# Side-chain preferences of a minibinder against a putative restriction endonuclease domain

## The starting interface

The starting design is a 69-residue minibinder modeled against a putative restriction endonuclease domain-containing protein from Actinomycetes. The target sequence may be one domain of that protein.

Target: MDYQRLRSVADELMEQYGDLASKVEIRDGEITMMMSPSAPHELNAMRLRRQLDRQLTGDLVAHTGGDVEDPVLGILRRPDLLVVSEADLEQAEDSIDPRILHLVAEIVSPSNHTNDYQEKMQDYPAMGIPLYLLVDPRKGTVTVCSDPADGPDGPRYRATHDYAFGDAVQVGPWTVDSSEFKLYAPR

Starting design: HAREFPEPAEALRRLYEAVEKIERGEAEPVDAYVNDDGHEVAIYEYDGLRLKIVYDPRRGDVMLEVRWA

The predicted pose of the binder on its target:
């Protein structure tokens, strides 16, 4: 009930601020809006998409800007990139059912979201997403999470593999060359 | 006791008023600091809203987080 009202506000925010806002997300009764994405973040997102576009087979596509929604959990996310069949994407309307996703990727923004990655580490396995790729250009690291399952502290990924920029990163059937990602400027 | 979310039109009206006050320099943040990444953070409370603005002065990036009470 509260989620449907939050969702209506999120829709109007995206309409009102759509030229300025890159994403509007919902979690835990709260709305988050990101107004102006950084150029280095967008560069890394573009490079990830290009690599996946060269490897995806069948009707799988790398889609950016898609909203993923789980109304039962009260979660609305706009991941930086997702992999989904084009046929399933054509059937989606305002948002995408997380159960059709093959991969979700997030690229850490330069802004400090101290709890953001902990929240997503809980949200994406709870939504049943089989693969989660986390690229962190602040640290020069990549994390691949898989095998979502219920656990004693709630849903979690049972497999986690860490890489450093420069490594060939195995993401399901795909390989990501992390040497192409750009570190953010040091502080 | 469950928190009551206002009707969408009222929630948006409060947000627009808060943003206008902040842009005019008519609002004072309830907290302000620089985070570990060097970004300027300001937190405002207005009419049941909590707004967190994170500004990266090197890139000019702005993130806005809004929570409705």
């Amino acid at each position: 009930m509260d989620y449907q009202r939050l969702r209506s506000v999120a829709d109007e925010l995206m309409e009102q601020y759509g030229d300025l806002a890159s994403k509007v997300e919902i979690r835990d009764g709260e709305i988050t809006m990101m107004m102006s994405p950084s150029a280095p973040h967008e560069l890394n997102a573009m490079r990830l998409r290009r690599q996946l576009d060269r490897q995806l087979t069948g009707d799988l596509v790398a889609h950016t800007g898609g909203d993923v929604e789980d109304p039962v959990l009260g979660i609305l996310r706009r991941p930086d990139l997702l992999v989904v069949s084009e046929a399933d994407l054509e059937q989606a309307e305002d948002s995408i059912d997380p159960r059709i996703l093959h991969l979700v990727a997030e690229i850490v923004s330069p802004s400090n979201h101290t709890n953001d990655y902990q929240e997503k580490m809980q949200d994406y396995p709870a939504m049943g997403i089989p693969l989660y790729l986390l690229v962190d250009p602040r640290k020069g690291t990549v994390t691949v999470c898989s095998d979502p399952a219920d656990g004693p502290d709630g849903p979690r990924y049972r497999a986690t593999h860490d890489y450093a920029f420069g490594d060939a990163v195995q993401v399901g059937p795909w390989t990501v060359d992390s040497s192409e990602f750009k570190l953010y400027a040091p502080r | 006791h469950a928190r009551e979310f206002p009707e969408p039109a009222e929630a948006l009206r409060r947000l627009y008023e808060a943003v206008e006050k902040i842009e005019r320099g008519e609002a004072e943040p309830v907290d302000a600091y620089v985070n570990d990444d060097g970004h300027e953070v300001a937190i405002y409370e207005y009419d049941g809203l909590r707004l967190k603005i994170v500004y990266d002065p090197r890139r000019g990036d702005v993130m806005l987080e809004v929570r409705w009470a």

The binder's strand 4 lies along the target strand E30–M34. Its helix 1 and the preceding loop rest against the target helix that carries R5, V9 and L13, while binder H39 and M63 reach a target loop at S111 and H113. All structures and binding effects described here are computed, and none has been tested by experiment.

Each trial mutates the working design, the best variant up to that point, and is compared with it. Mutations are always in the binder.

## Strand 4 and helix 1

Trial 1 makes V66I in strand 4, where valine only grazes target I31 and T32. The mutation is predicted to strengthen binding greatly and is carried forward. Isoleucine lies against target I31 and M33 and forms a backbone hydrogen bond with I31. Its extra carbon probably fills space that valine leaves open, while its branched shape still suits a strand.

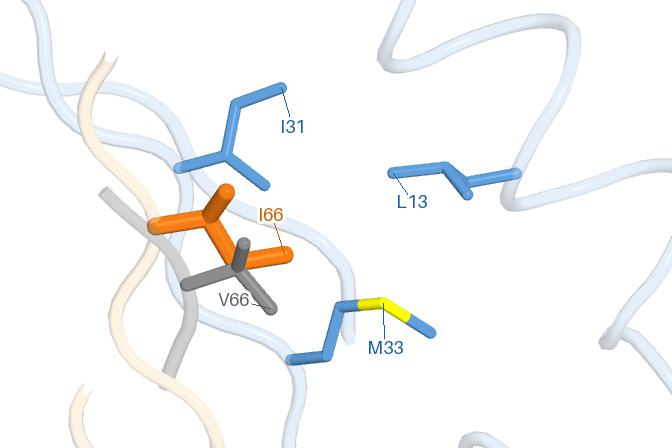
V66I with target L13, I31 and M33, showing the old side chain in gray, the new one in orange and target residues in blue. Throughout, dashed lines are the polar contacts of just the one model drawn; a bond that most other predictions lack is treated as absent in the text.

Trial 2 places L15E in helix 1, replacing a leucine that touches target L13. By the model, this variant is far less likely to bind, and leucine stays. The binder cannot be placed reliably, so there are no new contacts to describe. A plausible cause is the cost of pulling a charged group out of water and setting it against a nonpolar side chain.

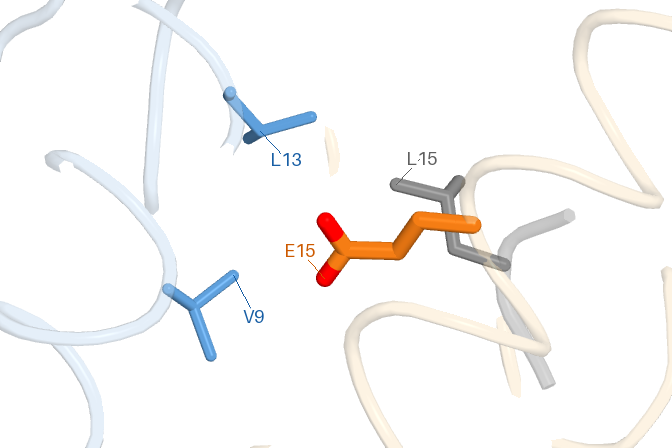
L15E with target V9 and L13.

## The binder loops facing target P110–T114

Trial 3 introduces R59F at a loop position where arginine rests on target P110. The variant ranks better and becomes the working design. Phenylalanine keeps the same partner, and binder P8 picks up target V9, although hydrogen bonds from binder D37 and D61 are lost. Aromatic rings stack well on proline, which may explain the gain.

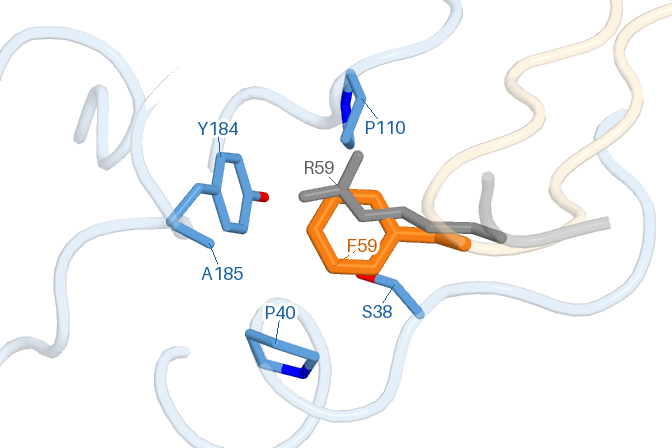
R59F with target S38, P40, P110, Y184 and A185.

Trial 4 tests D37F in another loop, where aspartate lightly brushes target H113 and R138. The change is expected to hurt and is dropped. The ring meets target H113 and T114, and binder D61 regains a hydrogen bond to target S111, so the contacts do not explain the decline. These polar surroundings may simply suit aspartate better.

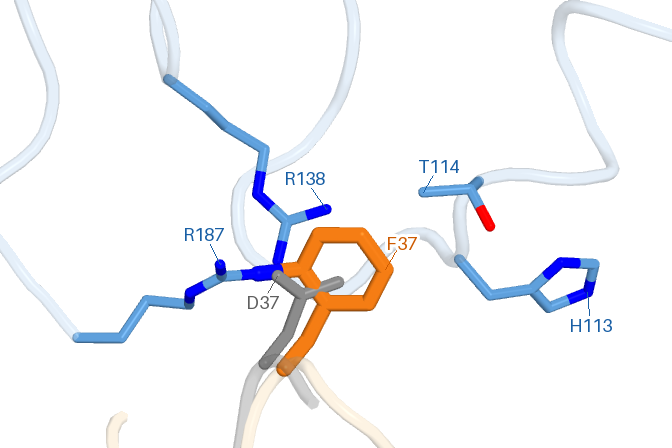
D37F with target H113, T114, R138 and R187.

## The paired strands and the target helix

Trial 5 combines L15K and L64G. Binder L15 contacts target L13, and binder L64, in strand 4, shares a backbone hydrogen bond with target M33. The pair is predicted to weaken binding sharply, and neither mutation is kept. No dependable model of the complex emerges. Lysine may bring the same charge penalty as glutamate, and glycine may loosen the strand, but their effects cannot be separated here.

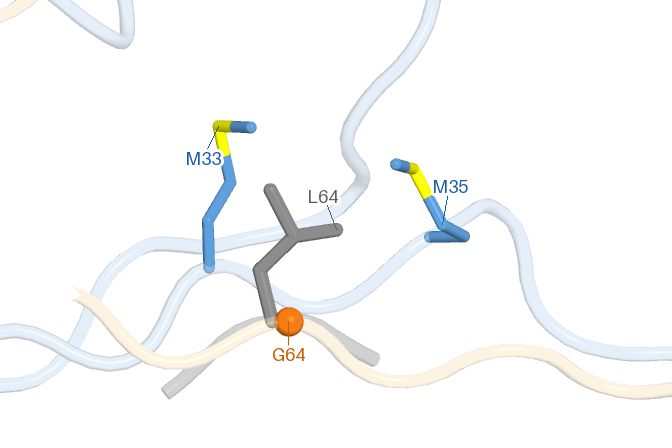
L64G with target M33 and M35.

Trial 6 makes L64I alone, at the same leucine that pairs with target M33. It is predicted to be harmless but no improvement, so leucine remains. The backbone hydrogen bond survives, while binder D37 gains one to target R187 and binder P8 loses target V9. Either aliphatic side chain appears able to support the strand pairing.

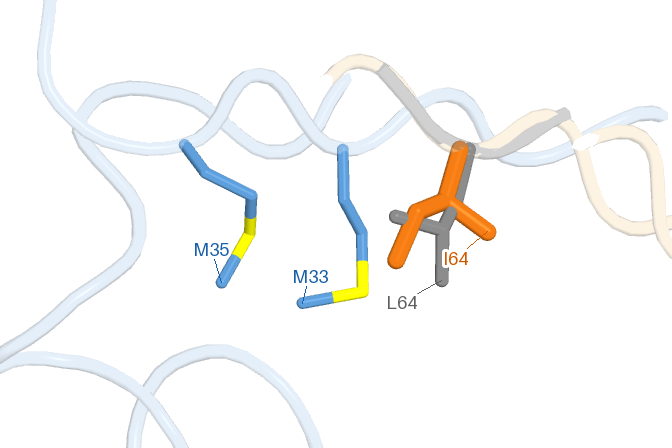
L64I with target M33 and M35.

Trial 7 pairs F5M with E65I. Binder F5, in the loop before helix 1, touches target R5 and L6, and binder E65, in strand 4, sits against the likewise negative target E30. Together the mutations are expected to help, and both enter the working design.

Methionine retains the old contacts, reaches target V9 and makes a backbone hydrogen bond to target R5. Isoleucine still touches target E30, and binder H39 and D56 gain hydrogen bonds to target S111, though binder I66 loses target M33. Relief of charge repulsion and a closer fit by flexible methionine are both plausible, but neither mutation can be credited alone.

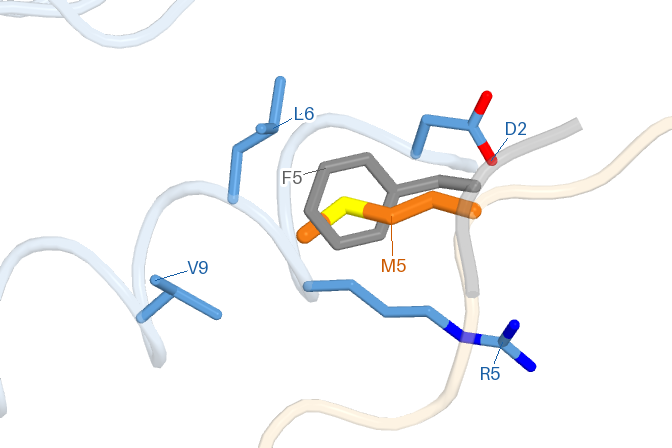
F5M with target D2, R5, L6 and V9.

Trial 8 makes I66F, where isoleucine now meets target I31 through both packing and a backbone hydrogen bond. The ranking is essentially unchanged, and isoleucine is retained. Phenylalanine preserves these interactions and extends to target L13 and M33. This nonpolar patch seems to reward a side chain larger than valine, with no clear return on bulk beyond isoleucine.

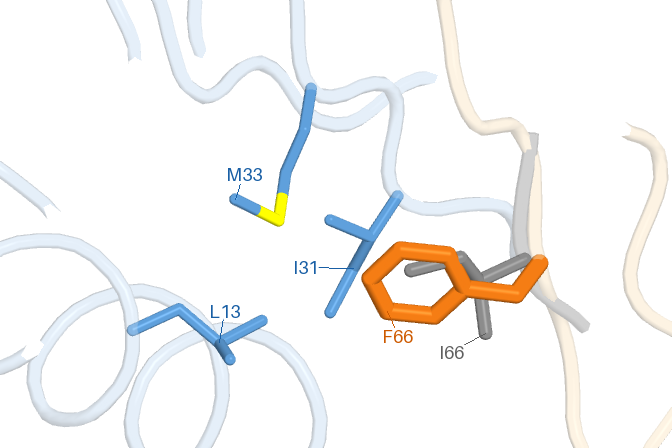
I66F with target L13, I31 and M33.

Trial 9 combines M5R and D56H. Binder M5 lies against target R5, L6 and V9, and binder D56, in strand 3, hydrogen-bonds to target S111. By the model, the variant is about as likely to bind as the working design, which stays in place. The new arginine only skims target D2, and histidine touches target S111 without the hydrogen bond. New contacts may offset these losses, since binder A11 and W68 reach target M1 and binder D37 hydrogen-bonds to target N112.

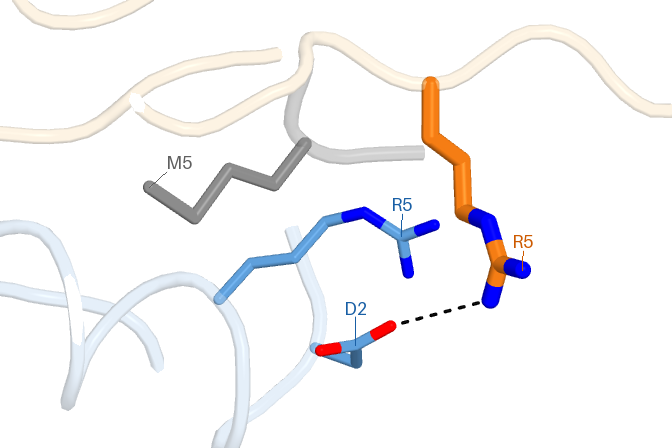
M5R with target D2 and R5, with the old binder superimposed on the new pose.

Trial 10 puts L12Y in helix 1, where leucine nestles among target V9, E12 and L13. The mutation is predicted to be harmful and is set aside. Tyrosine trades target V9 for Q16, binder Y16 loses target Y17, and binder H39 and M63 both lose target H113. The larger ring probably fits poorly between the helices and shifts the binder enough to disturb distant contacts.

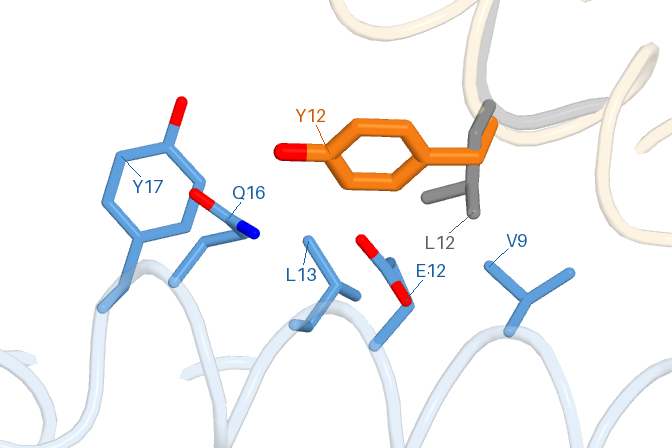
L12Y with target V9, E12, L13, Q16 and Y17.

## The start of strand 4 and the interface margins

Trial 11 tests D61L in strand 4, where aspartate touches target S36 and hydrogen-bonds to target S111. Predicted binding holds about level, and the mutation is not adopted. Leucine contacts target M35 instead, while binder V62 shifts from target M35 to S111 and binder D56 loses its hydrogen bond. The exchange of polar for nonpolar contacts appears roughly even.

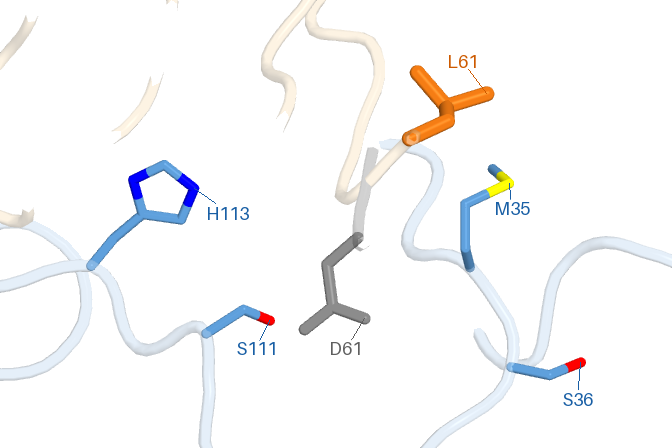
D61L with target M35, S36, S111 and H113.

Trial 12 makes E4Q in the loop before helix 1, where glutamate forms a salt bridge with target R5. It is expected neither to help nor to hurt, so glutamate stays. Glutamine makes only faint contact with that arginine. The bridge may be worth little because water competes for charged groups at a protein's surface.

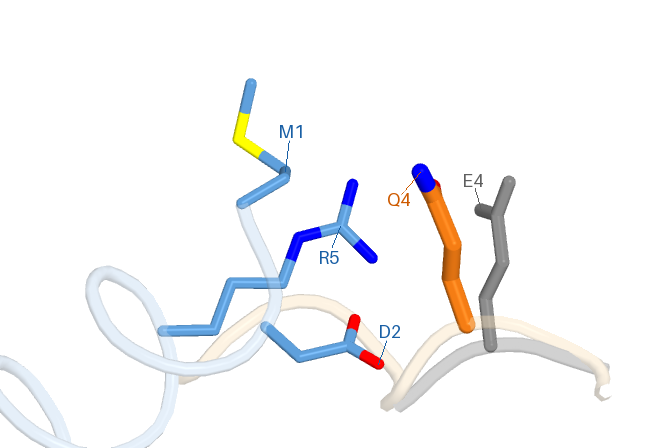
E4Q with target M1, D2 and R5.

Trial 13 introduces R58T at a loop arginine that lies against target R187. The variant ranks about level with the working design and does not replace it. Threonine hydrogen-bonds to target R187, while binder F59 loses target S111. Any benefit from removing a like charge may be small at the target's chain end, which is probably mobile.

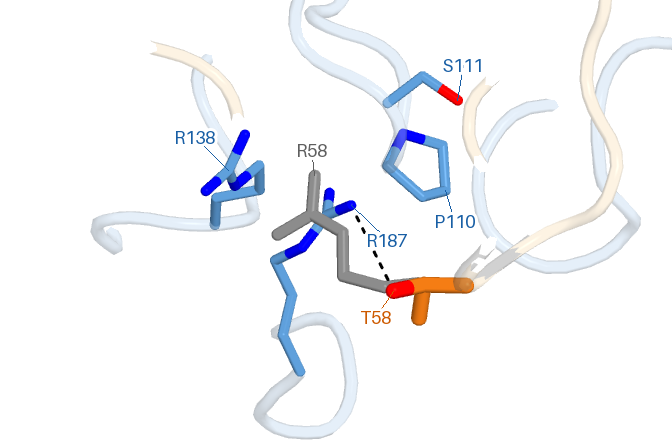
R58T with target P110, S111, R138 and R187.

Trial 14 joins A11V in helix 1 with M63F in strand 4. The alanine just reaches target V9, and the methionine spans target T32, M34 and H113. This combination ranks worse and is discarded. Valine makes fuller contact with target V9, but binder M5 loses it. Phenylalanine keeps target M34 and exchanges T32 and H113 for S111, which loses its hydrogen bond with binder H39 and its contact with binder F59. Either larger side chain could be displacing its neighbors, and the trial does not distinguish them.

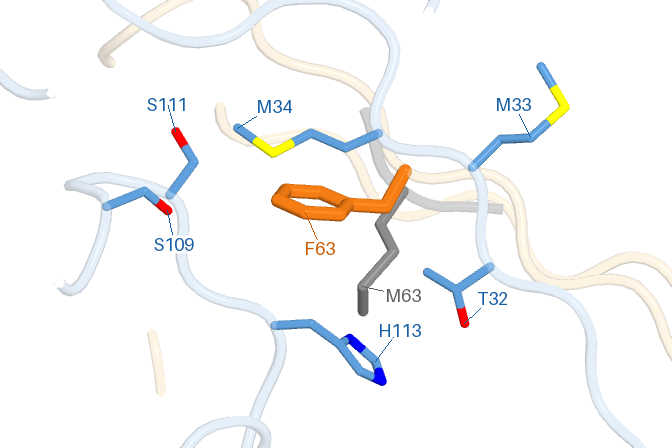
M63F with target T32, M33, M34, S109, S111 and H113.

Trial 15 makes D61V, again replacing the aspartate that meets target S36 and S111. The predicted effect is neutral, and aspartate is kept. Valine hardly reaches target M35. Binder D56 leaves target S111 for a salt bridge with target R187, and binder D37 forms one with target R138. As with leucine here, rearranged contacts may compensate for those lost.

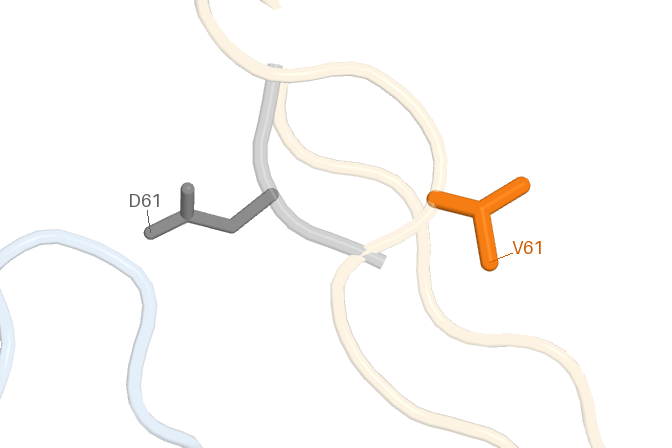
D61V with the old binder superimposed on the new pose and no target residue near enough to draw.

## The interface as a whole

The best design overall is the variant from trial 7, which carries F5M, R59F, E65I and V66I. It ranks far better than the starting design, and its interface is modeled with confidence.

Final design: HAREMPEPAEALRRLYEAVEKIERGEAEPVDAYVNDDGHEVAIYEYDGLRLKIVYDPRFGDVMLIIRWA

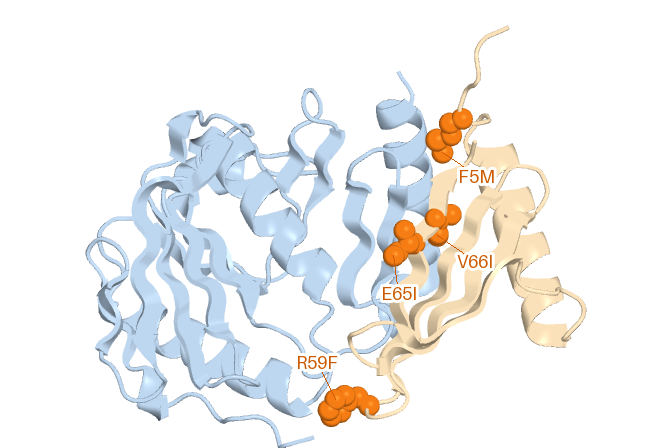
The final complex, with the target in pale blue, the binder in pale orange and side chains that differ from the start as orange spheres.

The predictions favor a binder that pairs with the target strand, here through backbone hydrogen bonds from binder V62, L64 and I66 to target M35, M33 and I31. Binder position 66 does better with isoleucine or phenylalanine than with valine, and position 64 accepts leucine or isoleucine. Against the target helix, leucine is the preferred residue among those tried at binder positions 12 and 15. An aromatic ring at binder position 59 suits target P110. Methionine at binder position 5 and an uncharged isoleucine at 65, opposite target E30, are favored as a pair. Binder positions 4, 58 and 61 tolerate the replacements tried.

The predictions argue against a charge at binder position 15 and against bulky rings at 12 and 37. Glycine at 64, valine at 11 and phenylalanine at 63 also warrant caution, although each appears only in a double mutation. Added contacts alone are a poor guide on this target, where a larger side chain can touch more residues without improving predicted binding.